Engineer: This site on the putative septation protein SpoVG from Clostridium perfringens mixes greasy strand residues with charges of both signs. How does a nanobody cover the first without leaving the second short of partners?

The target sequence is: MNITDVRIRKISAEGKMKAIVSVTFENQFVVHDIKVIEGQNGLFIAMPSRKTPDGEFKDIAHPINTETREQIQKAILDEYEKVKNLDVQE

The starting nanobody is: EVQLVESGGGLVQPGGSLTLSCAASGSISSIYIMAWYRQAPGKKRELVAGIFRDGTTYYMDSVKGRFTISRDNAKNSVYLQMNSLRAEDTAVYYCAAVDYDEDLTEYWGQGTLVTVSS

In silico complex, binder last:
Amino acid sequence: MNITDVRIRKISAEGKMKAIVSVTFENQFVVHDIKVIEGQNGLFIAMPSRKTPDGEFKDIAHPINTETREQIQKAILDEYEKVKNLDVQE
Amino acid sequence: EVQLVESGGGLVQPGGSLTLSCAASGSISSIYIMAWYRQAPGKKRELVAGIFRDGTTYYMDSVKGRFTISRDNAKNSVYLQMNSLRAEDTAVYYCAAVDYDEDLTEYWGQGTLVTVSS
Repeated sequence: MNITDVRIRKISAEGKMKAIVSVTFENQFVVHDIKVIEGQNGLFIAMPSRKTPDGEFKDIAHPINTETREQIQKAILDEYEKVKNLDVQE
Repeated sequence: EVQLVESGGGLVQPGGSLTLSCAASGSISSIYIMAWYRQAPGKKRELVAGIFRDGTTYYMDSVKGRFTISRDNAKNSVYLQMNSLRAEDTAVYYCAAVDYDEDLTEYWGQGTLVTVSS
């Protein structure tokens, strides 16, 4: 499954959440609200989730194998590094 | 608040195996990442292995094929199966968790010592 577009929708200088991202697959399907998070071992991505009535979080979209997670994360973090110093919020 | 309690450390011979366990207070389904770090005396703490809420995993290169991380949401636990242990694996091993909340709070256990000695 090929990633065909990565768009950094918002960059934040404050807190651990650094960016909100959309990823397009096969020029056909987009996943919104993927987050770039600063953790202790550097940046990672968090897939979009919803909070259930009992307070648990469940992913709306997510990779089902490690190779796919690594592919998505590399594509996002490569794009984030390119654009983070050029972000114009308005 | 999540509390993490590690167990399973000890003394083992090179080539041996050891299973580390980390029990979390409460449900770990909101925990986005569970991870194992290690720190040898005089060295920086390094990431060993991690597992995301979706079950995908990552490992440092030197442990790939030897270590396996897993999580059991029903038991609120994460495990590190360590096989083919080497002297260089000697360290204090720490369990860590990242909660999927607005603050992305990180929690740490107290550590469990693993000694690999011939």

Analyst: Every structure and binding effect here is computed, and none is an experimental measurement. Numbering runs sequentially along each chain, without an antibody scheme. Each mutant is compared with the parent, the best design so far.

Engineer: What does I31F do in CDR1?

Analyst: Predicted binding is weaker. I31 has no lasting contact with the target, and the phenylalanine mutant cannot be placed reliably, so the contacts leave this unexplained.

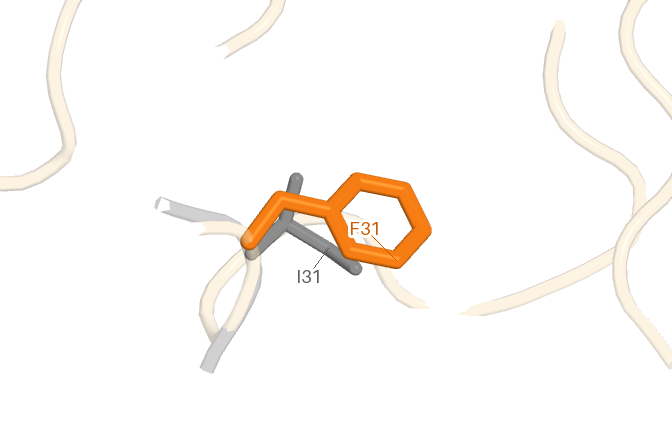
The I31F swap, with the old side chain gray and the new orange; target residues, blue in close-ups, are too distant to appear. Dashes in these pictures mark polar contacts in a single prediction; the description keeps to bonds found in a majority of the models.

Engineer: And F52E, in CDR2?

Analyst: It weakens predicted binding. F52 rests against the target's helix residue R69. Glutamate might seem a natural partner for arginine, but the mutant finds no dependable pose, suggesting that the ring's broad surface matters more than an opposite charge.

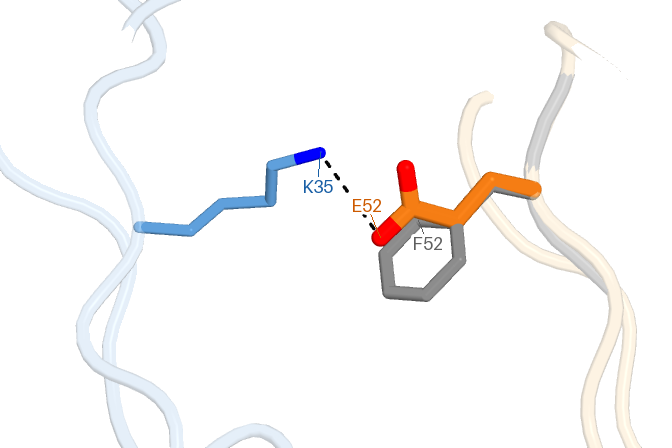
F52E, with the old binder overlaid on the new pose and target K35 drawn.

Engineer: What about E106N in CDR3?

Analyst: Predicted binding is essentially unchanged, and the parent stays. E106 hydrogen-bonds to the backbone of target Q40, whereas asparagine only leans on that residue. New contacts elsewhere, including binder F52 against target F44, may offset the loss.

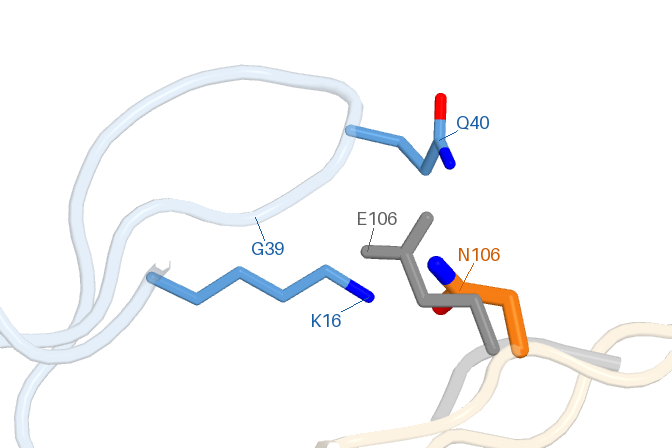
E106N beside target K16, G39 and Q40.

Engineer: How does D103W fare in the same loop?

Analyst: Binding is predicted to be slightly weaker. D103 only grazes target K16, and the tryptophan mutant's placement is uncertain. A large ring may have little to cover at this fringe position.

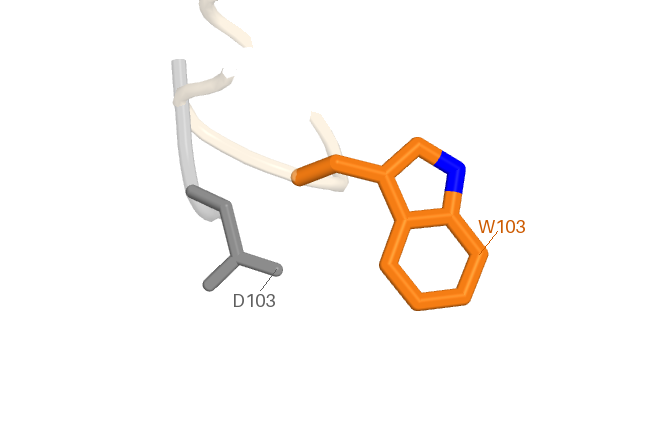
D103W, with no target residue near enough to draw.

Engineer: Suppose R53Y and T57L in CDR2 come with L104M in CDR3.

Analyst: Predicted binding is weaker, with no trustworthy pose. In the parent, R53 forms a salt bridge with target D59, T57 hydrogen-bonds to target T66, and L104 lies against target K16, M17 and I37. Losing the charge or the hydroxyl could hurt, but no single swap can be blamed.

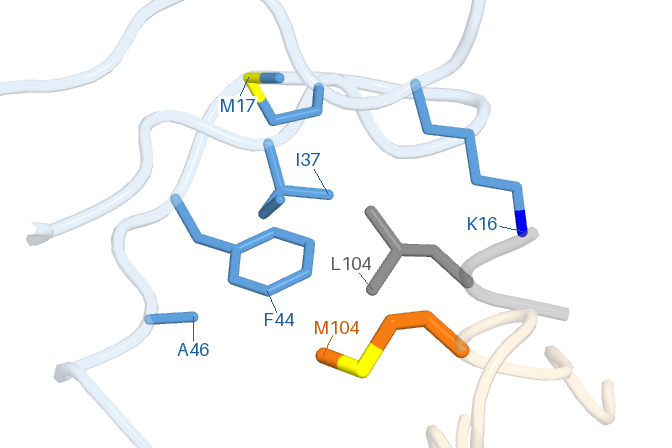
L104M among target K16, M17, I37, F44 and A46.

Engineer: What of I31F and I33L in CDR1, plus D54E in CDR2?

Analyst: Predicted binding stays about level, so these are not kept. F31 makes no stable contact, and L33 only brushes target F44, where I33 packs. E54 preserves aspartate's salt bridge to target R69 and its contact with H62, though it too sits near the negative D59. A longer acid appears tolerable in this combination.

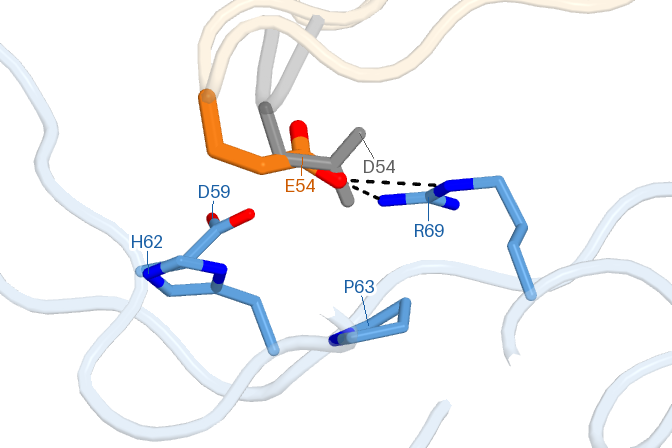
D54E with target D59, H62, P63 and R69.

Engineer: And D54Y alone?

Analyst: That mutant has weaker predicted binding and no settled pose. Tyrosine removes the like charge near target D59, but also gives up the salt bridge to R69. The attraction seems to be worth more than the repulsion costs.

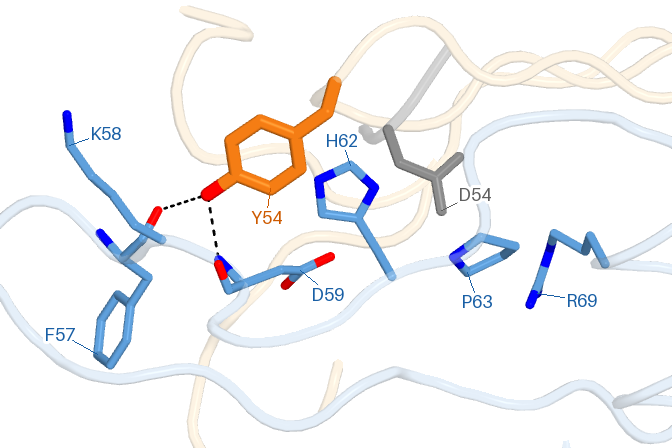
D54Y near target F57, D59, H62 and R69.

Engineer: What happens with L104F in CDR3?

Analyst: Predicted binding is much stronger, and this becomes the parent. Leucine touches target K16, M17 and I37. Phenylalanine keeps the backbone hydrogen bond to K16 but packs against the strand residues K35, I37 and A46. Its flat ring probably covers their nonpolar surface more fully, including the hydrocarbon stem of the lysine.

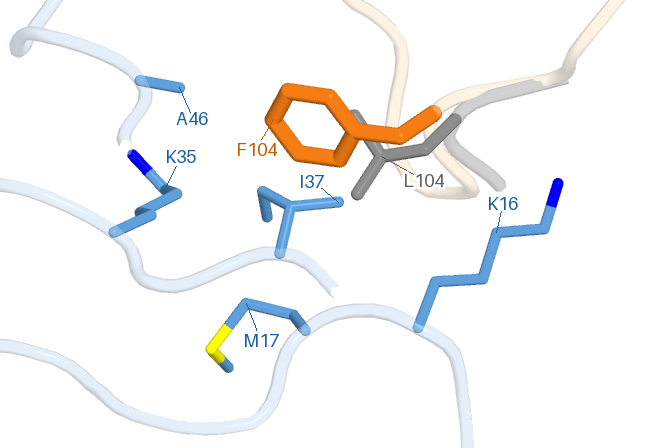
L104F among target K16, M17, K35, I37 and A46.

Engineer: From there, how does F104V do?

Analyst: It is predicted to bind more weakly. Valine touches target K16 and I37, but loses K35, A46 and the backbone hydrogen bond. Binder Y100 also loses its hydrogen bond to target K35. Valine looks too short to span the patch.

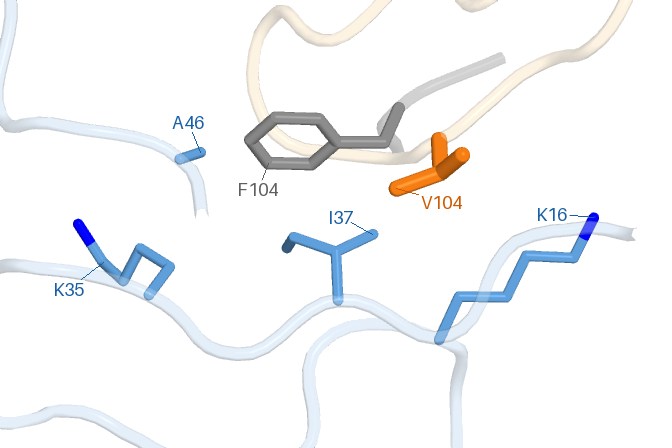
F104V with target K16, K35, I37 and A46.

Engineer: Take one swap in each CDR: I33Y, Y58R and V98F.

Analyst: Together they strengthen predicted binding, and all are carried forward. Y33 stays against target F44. R58 hydrogen-bonds to the backbone of target L43, where tyrosine has no regular partner. F98 covers target G39 and F44, while valine scarcely reaches F44. Binder Y32 and F52 also gain contact with F44, although F104 loses its backbone hydrogen bond. An aromatic cluster around that target ring is a plausible cause, but the swaps' shares cannot be separated.

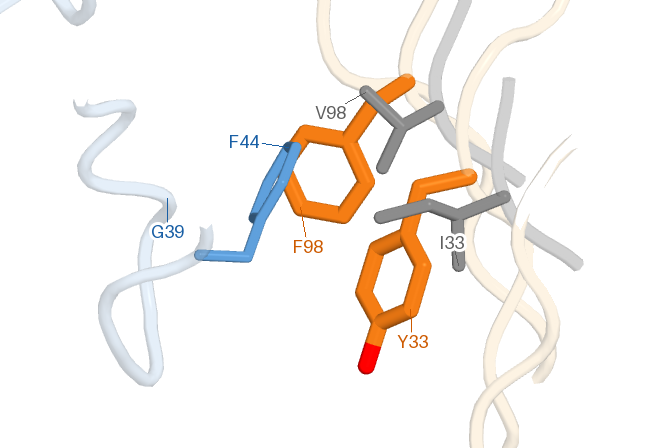
V98F and I33Y beside target G39 and F44.

Engineer: What about D54N and T56V in CDR2, with D103W?

Analyst: Predicted binding is far weaker, and no convincing pose emerges. In the parent, D54 pairs with target R69, while T56 hydrogen-bonds to that arginine and fits against P63, N65 and T66. Asparagine and valine keep roughly the same shapes but remove the charge and hydroxyl, which may leave R69 poorly satisfied. The tryptophan, at a position skirting target K16, could contribute too.

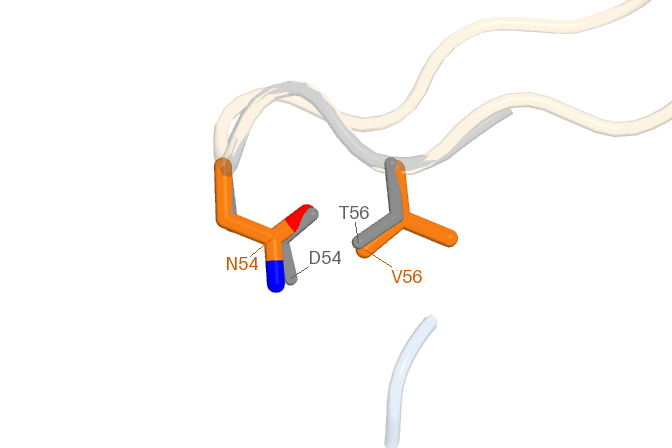
T56V and D54N, with the old binder overlaid on the new pose and no target residue within drawing range.

Engineer: And Y100R in CDR3?

Analyst: Predicted binding is slightly stronger, making this the new parent. Tyrosine hydrogen-bonds to target K35 and the backbone of S49. Arginine bonds to S49 and still lies against target F57, but brings a positive charge near K35. Meanwhile, binder Y32 trades its hydrogen bond to target R69 for one to D59, and binder R53 trades target S49 for the backbone of F57. The small gain may be the balance of these exchanges.

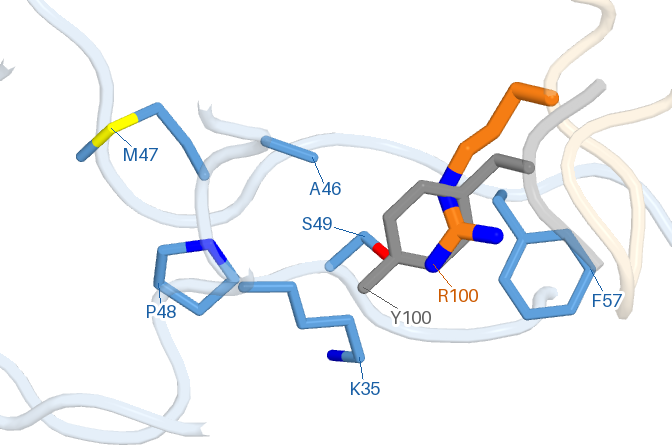
Y100R with target K35, M47, S49 and F57.

Engineer: How does this parent respond to F104I?

Analyst: With far weaker predicted binding. The ring now contacts target I37, F44 and A46, and the isoleucine mutant has no reliable placement. Taken with valine and the original leucine, this suggests that a branched aliphatic chain cannot match the ring's reach and flat face.

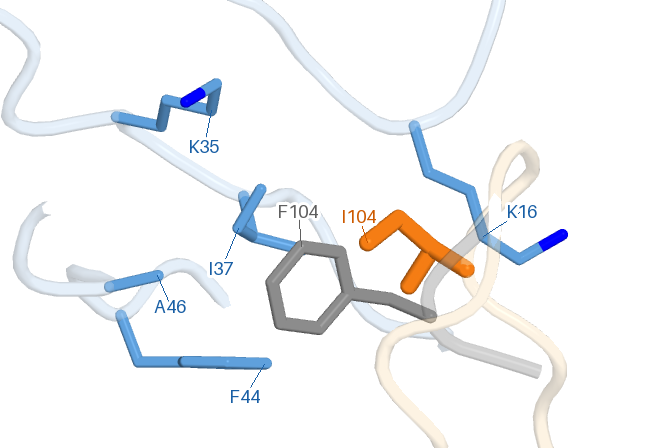
F104I among target K16, K35, I37, F44 and A46.

Engineer: What does E106N do in this background?

Analyst: Here predicted binding becomes much weaker. E106 lies against target K16, G39 and Q40 and hydrogen-bonds to the Q40 backbone, while the shorter asparagine merely skims K16 and Q40. The same swap is neutral in the starting design, so glutamate seems to matter more once it is more closely packed.

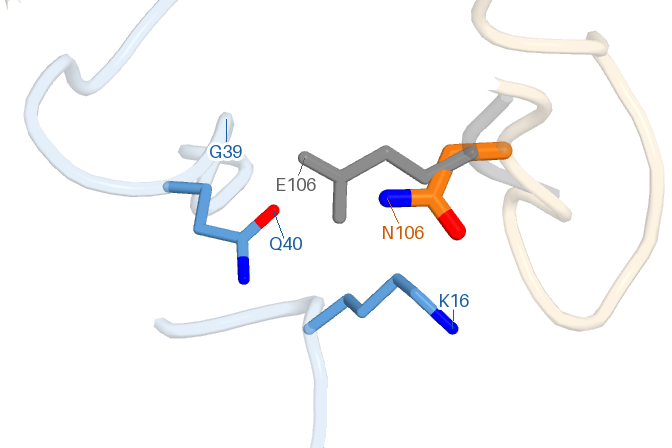
E106N near target K16, G39 and Q40.

Engineer: And F52I and R58D in CDR2, with E106L?

Analyst: Binding is expected to be far weaker, and the pose is unresolved. The swaps remove a ring touching target F44 and R69, along with side chains that hydrogen-bond to the target backbone at L43 and Q40. Any of these losses could matter.

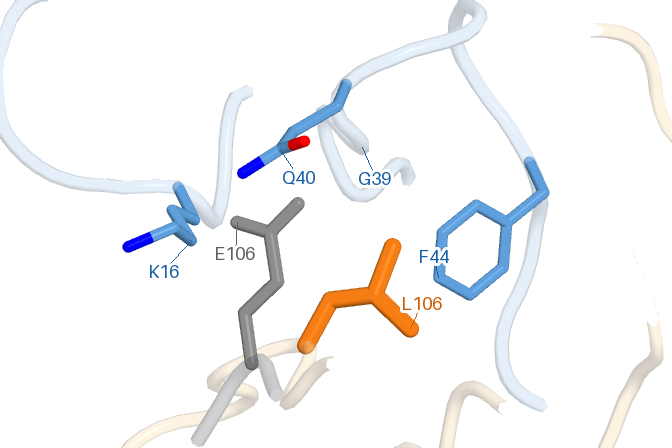
E106L beside target K16, G39, Q40 and F44.

Engineer: What if F52I and R58D come with Y33L in CDR1?

Analyst: Predicted binding is again far weaker, without a credible pose. Binder Y33 and F52 both lose rings that meet target F44, and aspartate cannot donate arginine's hydrogen bond to the L43 backbone. The shared pair of swaps is a suspect, but it never appears on its own.

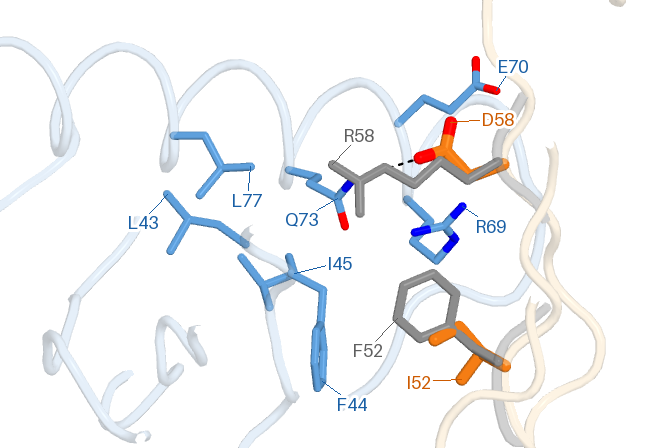
R58D and F52I with target L43, F44, R69, E70 and Q73.

Engineer: Which design comes out best overall?

Analyst: The one carrying I33Y, Y58R, V98F, Y100R and L104F. Its predicted binding is far stronger than the starting design's, and its interface is modelled with confidence.

Its sequence is: EVQLVESGGGLVQPGGSLTLSCAASGSISSIYYMAWYRQAPGKKRELVAGIFRDGTTRYMDSVKGRFTISRDNAKNSVYLQMNSLRAEDTAVYYCAAFDRDEDFTEYWGQGTLVTVSS

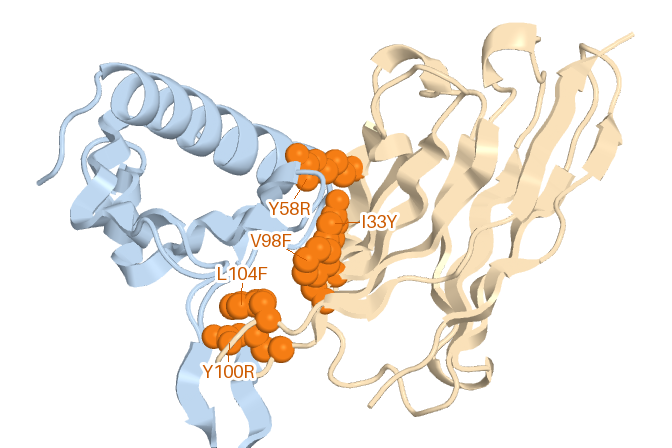
The whole final complex, with the target pale blue, the binder pale orange and side chains changed from the start as orange spheres.

Engineer: So what does this target want from a binder?

Analyst: The predictions favor aromatic cover for the target's strands. The clearest case is phenylalanine at binder position 104, over target I37, F44 and A46. Binder Y32, Y33, F52 and F98 surround F44, and R58 reaches the neighbouring backbone, though Y33, R58 and F98 are supported only as a group.

Around that core, they favor specific polar partners: an acid at 54 and threonine at 56 for target R69, arginine at 53 for target D59, threonine at 57 for target T66, and glutamate at 106 for the target's Q40 loop. Arginine at 100 adds a little. They argue against aliphatic replacements at 104, giving up the ring at 52, stripping CDR2 of its charges and hydroxyls, and adding bulky rings at 31 or 103, which hardly meet the target.